Designing a minibinder against a Nudix hydrolase domain-containing protein

An arginine, long and positively charged, stands on a helix of this target with leucines nearby and a leucine-rich strand alongside. The target is a Nudix hydrolase domain-containing protein from Candidatus Uhrbacteria, possibly just one domain of it, and the binder has 82 residues. All structures and substitution effects here come from computer prediction, not from measurement.

Target sequence: MIRQAAISLITRPGRNYVLLGLNNQGRHKGRIIPPSETVKPGETPLQAAYRGIKEEVHGVSVGKLRPVGVFQIFFEGTPEHNIELHVFRGTIIRGTPRACRKEFSWLKFYRSEKAPVDKMWPDARLWWPRLQALGPTDAVLGLRLTLPAEPRFVVSRINPPSSEEVAFAKAV

Starting binder: MPLSPRVKYEPFLRVKKDNPEALEKGLEDFKKLLRIIFKENGDADSKKEIEEIISSVRAAYLKSKKKDDGNDYFDVSIEIDP

Modelled complex:
Amino acid sequence: MIRQAAISLITRPGRNYVLLGLNNQGRHKGRIIPPSETVKPGETPLQAAYRGIKEEVHGVSVGKLRPVGVFQIFFEGTPEHNIELHVFRGTIIRGTPRACRKEFSWLKFYRSEKAPVDKMWPDARLWWPRLQALGPTDAVLGLRLTLPAEPRFVVSRINPPSSEEVAFAKAV
Amino acid sequence: MPLSPRVKYEPFLRVKKDNPEALEKGLEDFKKLLRIIFKENGDADSKKEIEEIISSVRAAYLKSKKKDDGNDYFDVSIEIDP
């Protein structure tokens, strides 16, 4: 029972640029992230991706979203943070993106290799660099990651994870 | 940028058995992904290992096309420990 999220990499023709924004709401306030949504019950990750773009990015027409990859991230010490990230890519056909002020204070294009990964979600340093290897194809590619607990959640852990914690991480 | 030494990677590939062109395009991207993973694990001279993995995946794909097990997809995953 892993939580699912959809991430939309909105690009423009030519160079490898990606649209990021300064999140101004909720628990991700202050992070610089792409449009993203938790996948709702009865919704596909692709549907969630389109919903997020519609709600969060105004002033543009984005072409067909294509899957780029899937990242399954397991946290041994905090399995409640386990997440499956579905990453899509779509190219702007026309227009200039404007932030929906309810979600982002601003939107800006970054060269993908110069994106400020240390200002993204804490796990992004592990999967963002791997996006460079993933491209649109009829094959489905992905990467499952098994991580130790995030540093902020590790409270002097001196024992290995319990068998129950390992079994849960493997089942998802 | 170094990753945690305890991160376990499991790259995976799924493709329809009747689409060898998609397999070859997928393998090109799979190889790039493997290069990144091996480099991050400090194994910069991993070309032979990666080519062996790719060759094994291709061979497994060809065998999977001969099996009539009702599965339209070829799936493979590789576990890479630090």

The starting design has no reliable predicted placement on the target. It serves as the current lead until a candidate beats it, and all substitutions are in the binder.

The first candidate makes V15A, and computed binding is essentially unchanged. This trims a side chain on the binder's first strand, but neither version docks convincingly, so there are no contacts to compare.

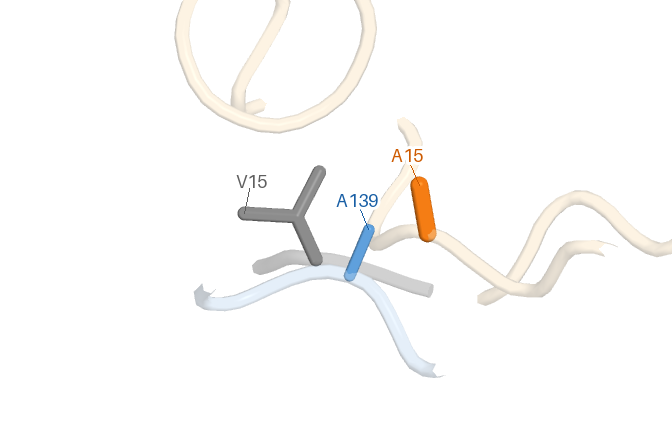
V15A near target Ala139, with the old side chain in gray, the new one in orange and target residues in blue. Here and below, any dashes link polar atoms that lie close in one sampled model; the text counts only contacts that most of the models share.

With P2L, P11A, L13V and K25R together, the design comes out behind in the prediction. The substitutions span the opening loop, first strand and first helix. The binder still lacks a settled position, leaving the decline unexplained.

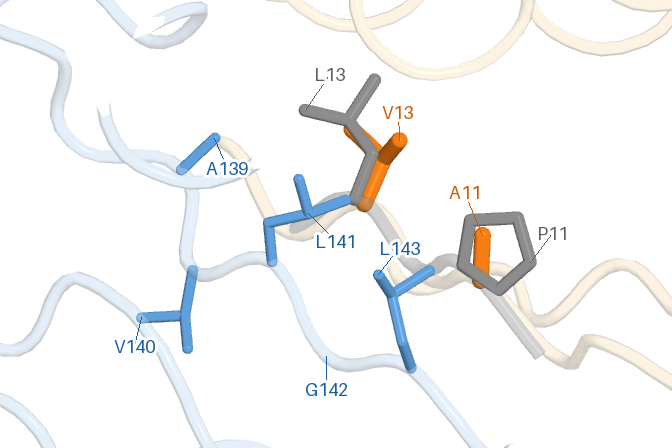
P11A and L13V beside target residues Ala139 to Leu143.

L33D is expected to reduce affinity. Putting a charge in place of a leucine on the first helix may spoil a greasy face, though no dependable pose exists to confirm that.

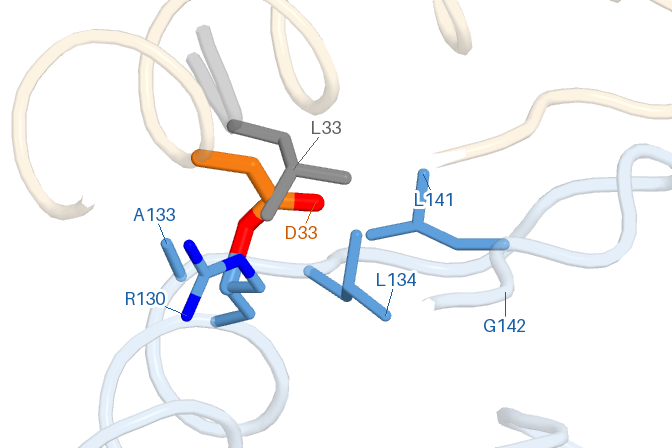
L33D with target Arg130, Leu134 and Leu141.

L3E leaves computed binding about level. An acid in the opening loop gives the binder no clearer placement than leucine does.

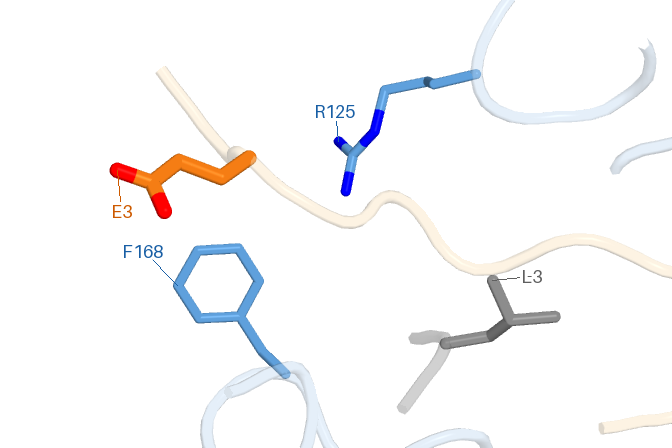
L3E with target Arg125 and Phe168.

R6S also makes little difference to the prediction. Removing this positive charge from the same loop leaves the docking uncertain, and the starting design remains the current lead.

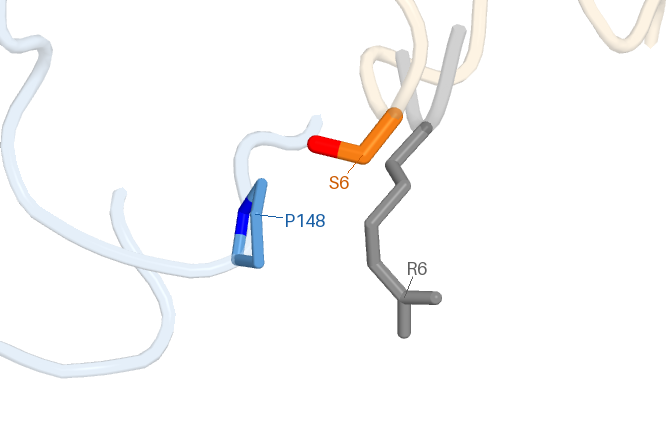
R6S beside target Pro148.

The next candidate combines L3F, V7T, D29A and I36F, and the modelled interface improves. A defined pose now appears. From the binder's loop, Phe3 rests against target Leu126, Leu145 and Leu147, while Thr7 touches Leu145. From its helix, Ala29 meets target Leu134, and Phe36 lies against Leu126 and Arg130. Two added aromatic rings and one fewer acid plausibly suit this leucine-rich surface, but no single substitution can take the credit. All four carry forward in the new current lead.

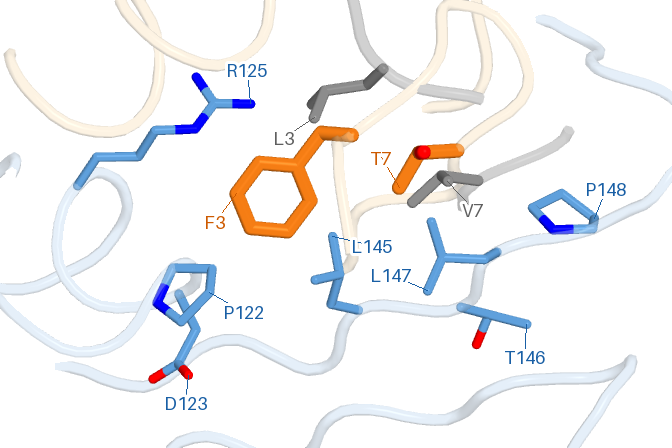
V7T and L3F with target Arg125, Leu145 and Leu147.

Under P11F, I78V, I80Q and D81E, computed binding goes down sharply. In the current lead, binder Pro11 sits against target Leu143, Ile78 on the second strand meets Ile158, Asp81 only grazes Val154, and Ile80 has no consistent partner. The candidate loses its defined pose altogether. A bulky ring may not fit where the proline sits, or the other substitutions may disturb the binder's fold.

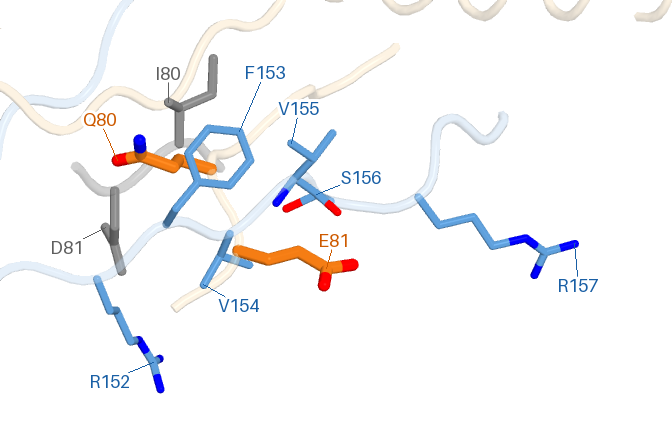
D81E and I80Q near target residues Arg152 to Arg157.

F12S, on its own, is expected to enhance affinity greatly. Binder Phe12 forms a backbone hydrogen bond with target Gly142 and leans on Gly142, Phe168 and Ala169. Serine keeps the bond and the Gly142 contact but gives up the other two. The pose shifts, and binder Ala29 now also reaches target Leu141. The ring may have been holding the binder in a less favorable position, so touching more of the target is not automatically helpful. Ser12 joins the current lead.

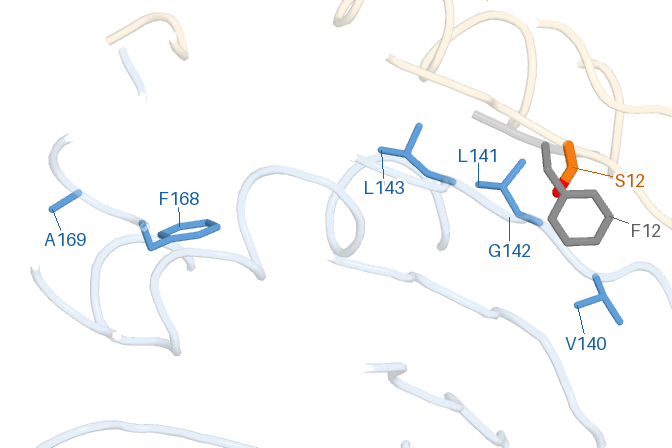
F12S with target Gly142, Phe168 and Ala169.

A candidate bearing N19D, A29I, F30K and E40Q falls far behind in the prediction. Beforehand, binder Asn19 hydrogen-bonds to target Asp138, Ala29 touches Leu134 and Leu141, Phe30 rests on Leu141, and Glu40 has no steady partner. Afterwards the binder has no reliable placement. An acid facing Asp138, a lysine facing a leucine and extra bulk at position 29 are all plausible liabilities, but they cannot be separated here.

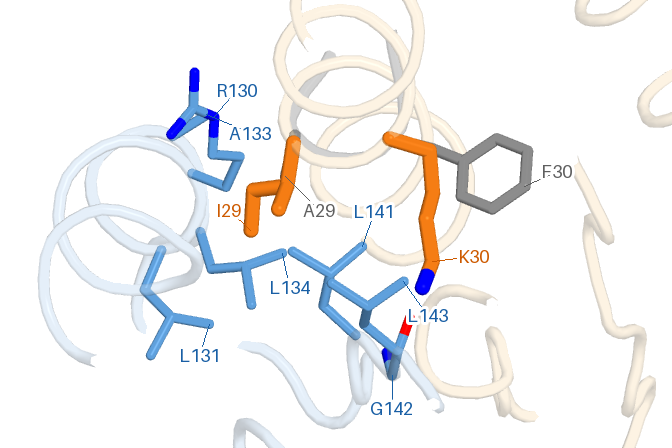
A29I and F30K with target Arg130, Leu134 and Leu141.

With K32D, computed binding goes up. Lys32, on the binder's helix, merely brushes target Arg130 and Ala133, whereas aspartate settles against Arg130 and forms a salt bridge. Replacing a like charge with an opposite one is the likely reason, and the gain comes even though binder Ala29 loses its contact with target Leu141. This candidate becomes the current lead.

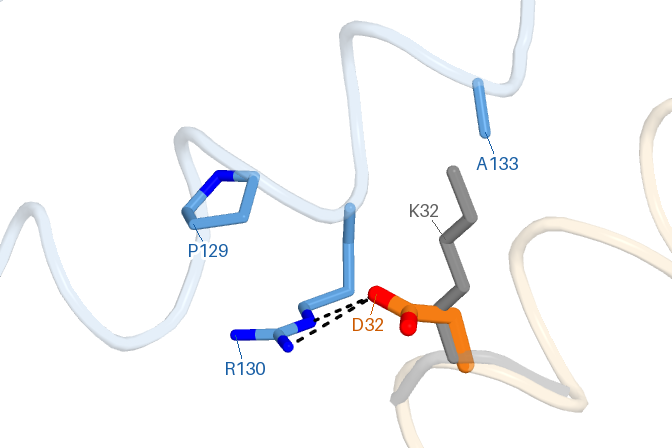
K32D with target Pro129, Arg130 and Ala133.

Combining M1V, F3L, E10R and S12E makes the modelled interface deteriorate badly. Binder position 1 loses its backbone hydrogen bond to target Arg125. Where Phe3 spans target Arg125, Leu126, Leu145 and Leu147, leucine reaches only Leu126. Binder Arg10 keeps the backbone pairing with target Arg144 but turns a salt bridge into a close meeting of positive charges, while Glu12 retains the serine's contacts with Gly142. Lost packing and repulsion seem the likeliest causes.

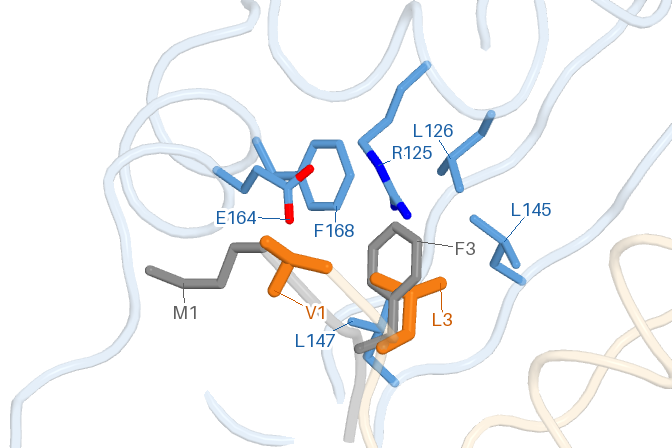
F3L and M1V with target Arg125, Leu126, Leu145 and Leu147.

The set E10N, R14F, D32V and L33W is expected to reduce affinity substantially. Binder Asn10 and Val32 still touch target Arg144 and Arg130, respectively, but both salt bridges vanish. Binder Phe14 keeps the backbone bond to target Val140 and adds packing there. Trp33 retains the leucine's contacts with target Arg130, Leu141 and Leu143 and extends to Phe71 and Trp127.

Elsewhere, binder Ala22 gains target Asp138 and Ala29 regains Leu141, but Arg6 leaves Pro148, Phe30 leaves Leu141, and Glu40 loses a salt bridge that the current lead makes with Arg125. The added hydrophobic contact apparently cannot make up for these losses.

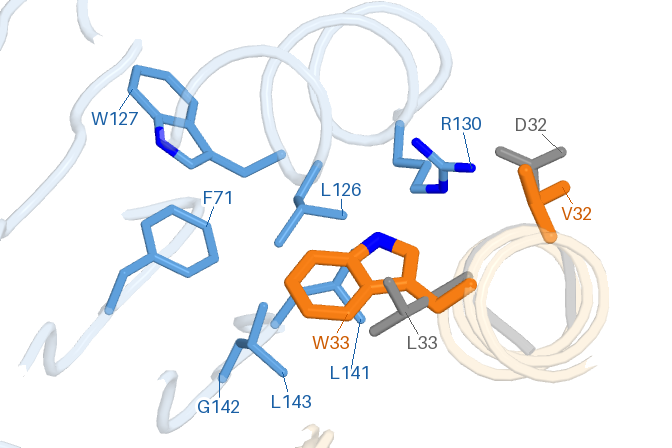
L33W and D32V with target Phe71, Trp127, Arg130, Leu141 and Leu143.

Computed binding drops steeply with F3Y, K8E, Y9K and F30Y. No trustworthy pose remains, so Phe3's leucine contacts are gone, along with binder Lys8's backbone bond to target Thr146, Tyr9's packing on Leu143 and Leu145, and Phe30's on Leu141. Three of these substitutions bring hydroxyls or a charge to positions facing leucines, which could be costly, though none is tested alone.

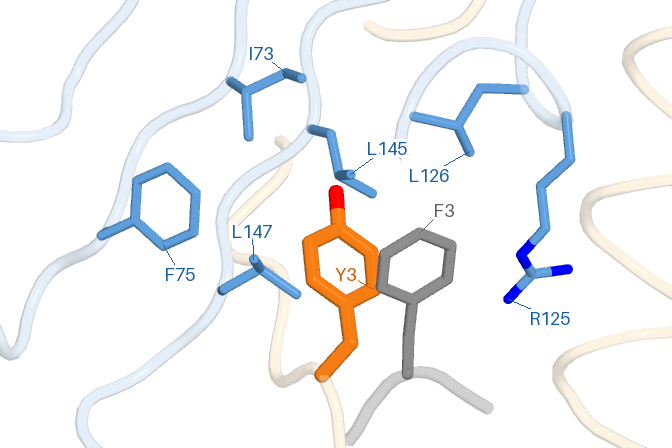
F3Y with target Arg125, Leu126, Leu145 and Leu147.

P2L by itself comes out roughly even in the prediction. Binder Pro2 only skims target Arg125, and leucine finds no lasting contact. Binder Met1 also loses its backbone bond to Arg125, suggesting that the very tip of the chain contributes little. The current lead keeps its proline.

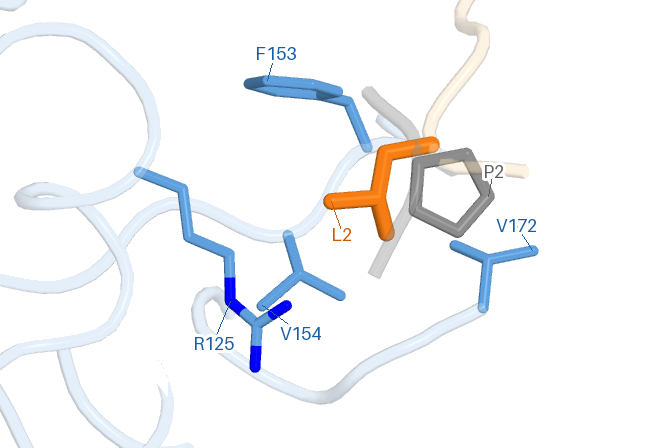
P2L with target Arg125, Phe153 and Val154.

With A29L, the modelled interface deteriorates. Alanine on the binder's helix touches target Leu134, while leucine contacts Leu141 instead. The larger side chain may fit less well between the helix and the target, a reading consistent with the earlier group containing A29I. Alanine stays.

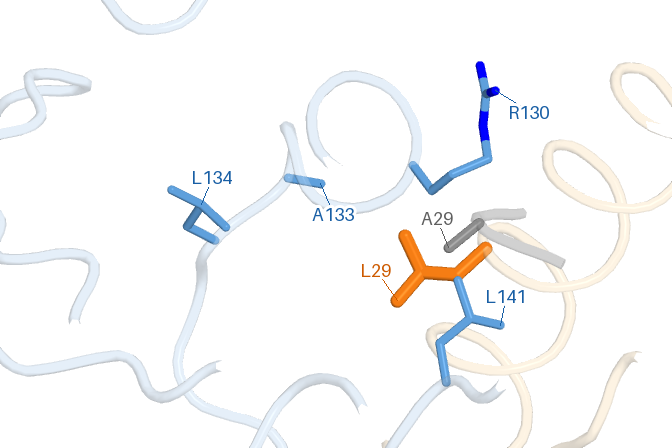
A29L with target Arg130, Ala133, Leu134 and Leu141.

The best design overall is the K32D candidate, which carries L3F, V7T, F12S, D29A, K32D and I36F. It has a confidently modelled interface and comes out far ahead of the start in the prediction.

Final binder: MPFSPRTKYEPSLRVKKDNPEALEKGLEAFKDLLRFIFKENGDADSKKEIEEIISSVRAAYLKSKKKDDGNDYFDVSIEIDP

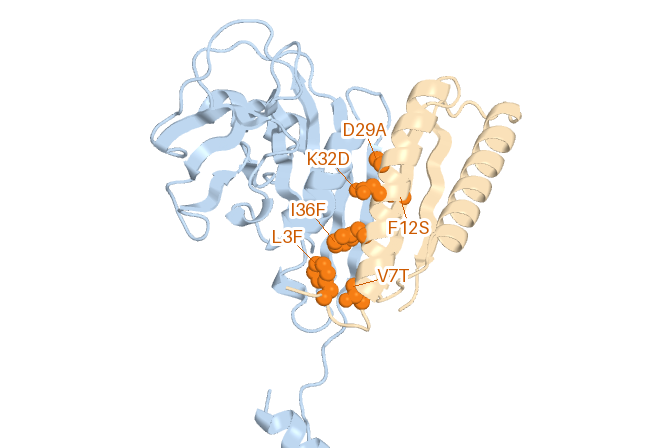
The whole final complex, with the target in pale blue, the binder in pale orange and side chains that differ from the start as orange spheres.

The predictions favor a binder that pairs its strand with the target's, through backbone bonds from binder positions 8, 10, 12 and 14 to target Thr146, Arg144, Gly142 and Val140. Around that pairing, they favor hydrophobic cover for the target's leucines: Phe3 on Leu126, Leu145 and Leu147, Tyr9 and Pro11 on Leu143, Phe30 and Leu33 on Leu141, and Phe36 on Leu126. The target's arginines are best met by acids, with binder Asp32 at Arg130, Glu10 at Arg144 and Glu40 at Arg125.

The clearest evidence, from single substitutions, supports serine over phenylalanine at binder position 12, alanine over leucine at 29 and aspartate over lysine at 32. The predictions argue against bulk at 12 and 29 and, more tentatively, against positive charges facing the arginines or polar groups introduced against the leucines.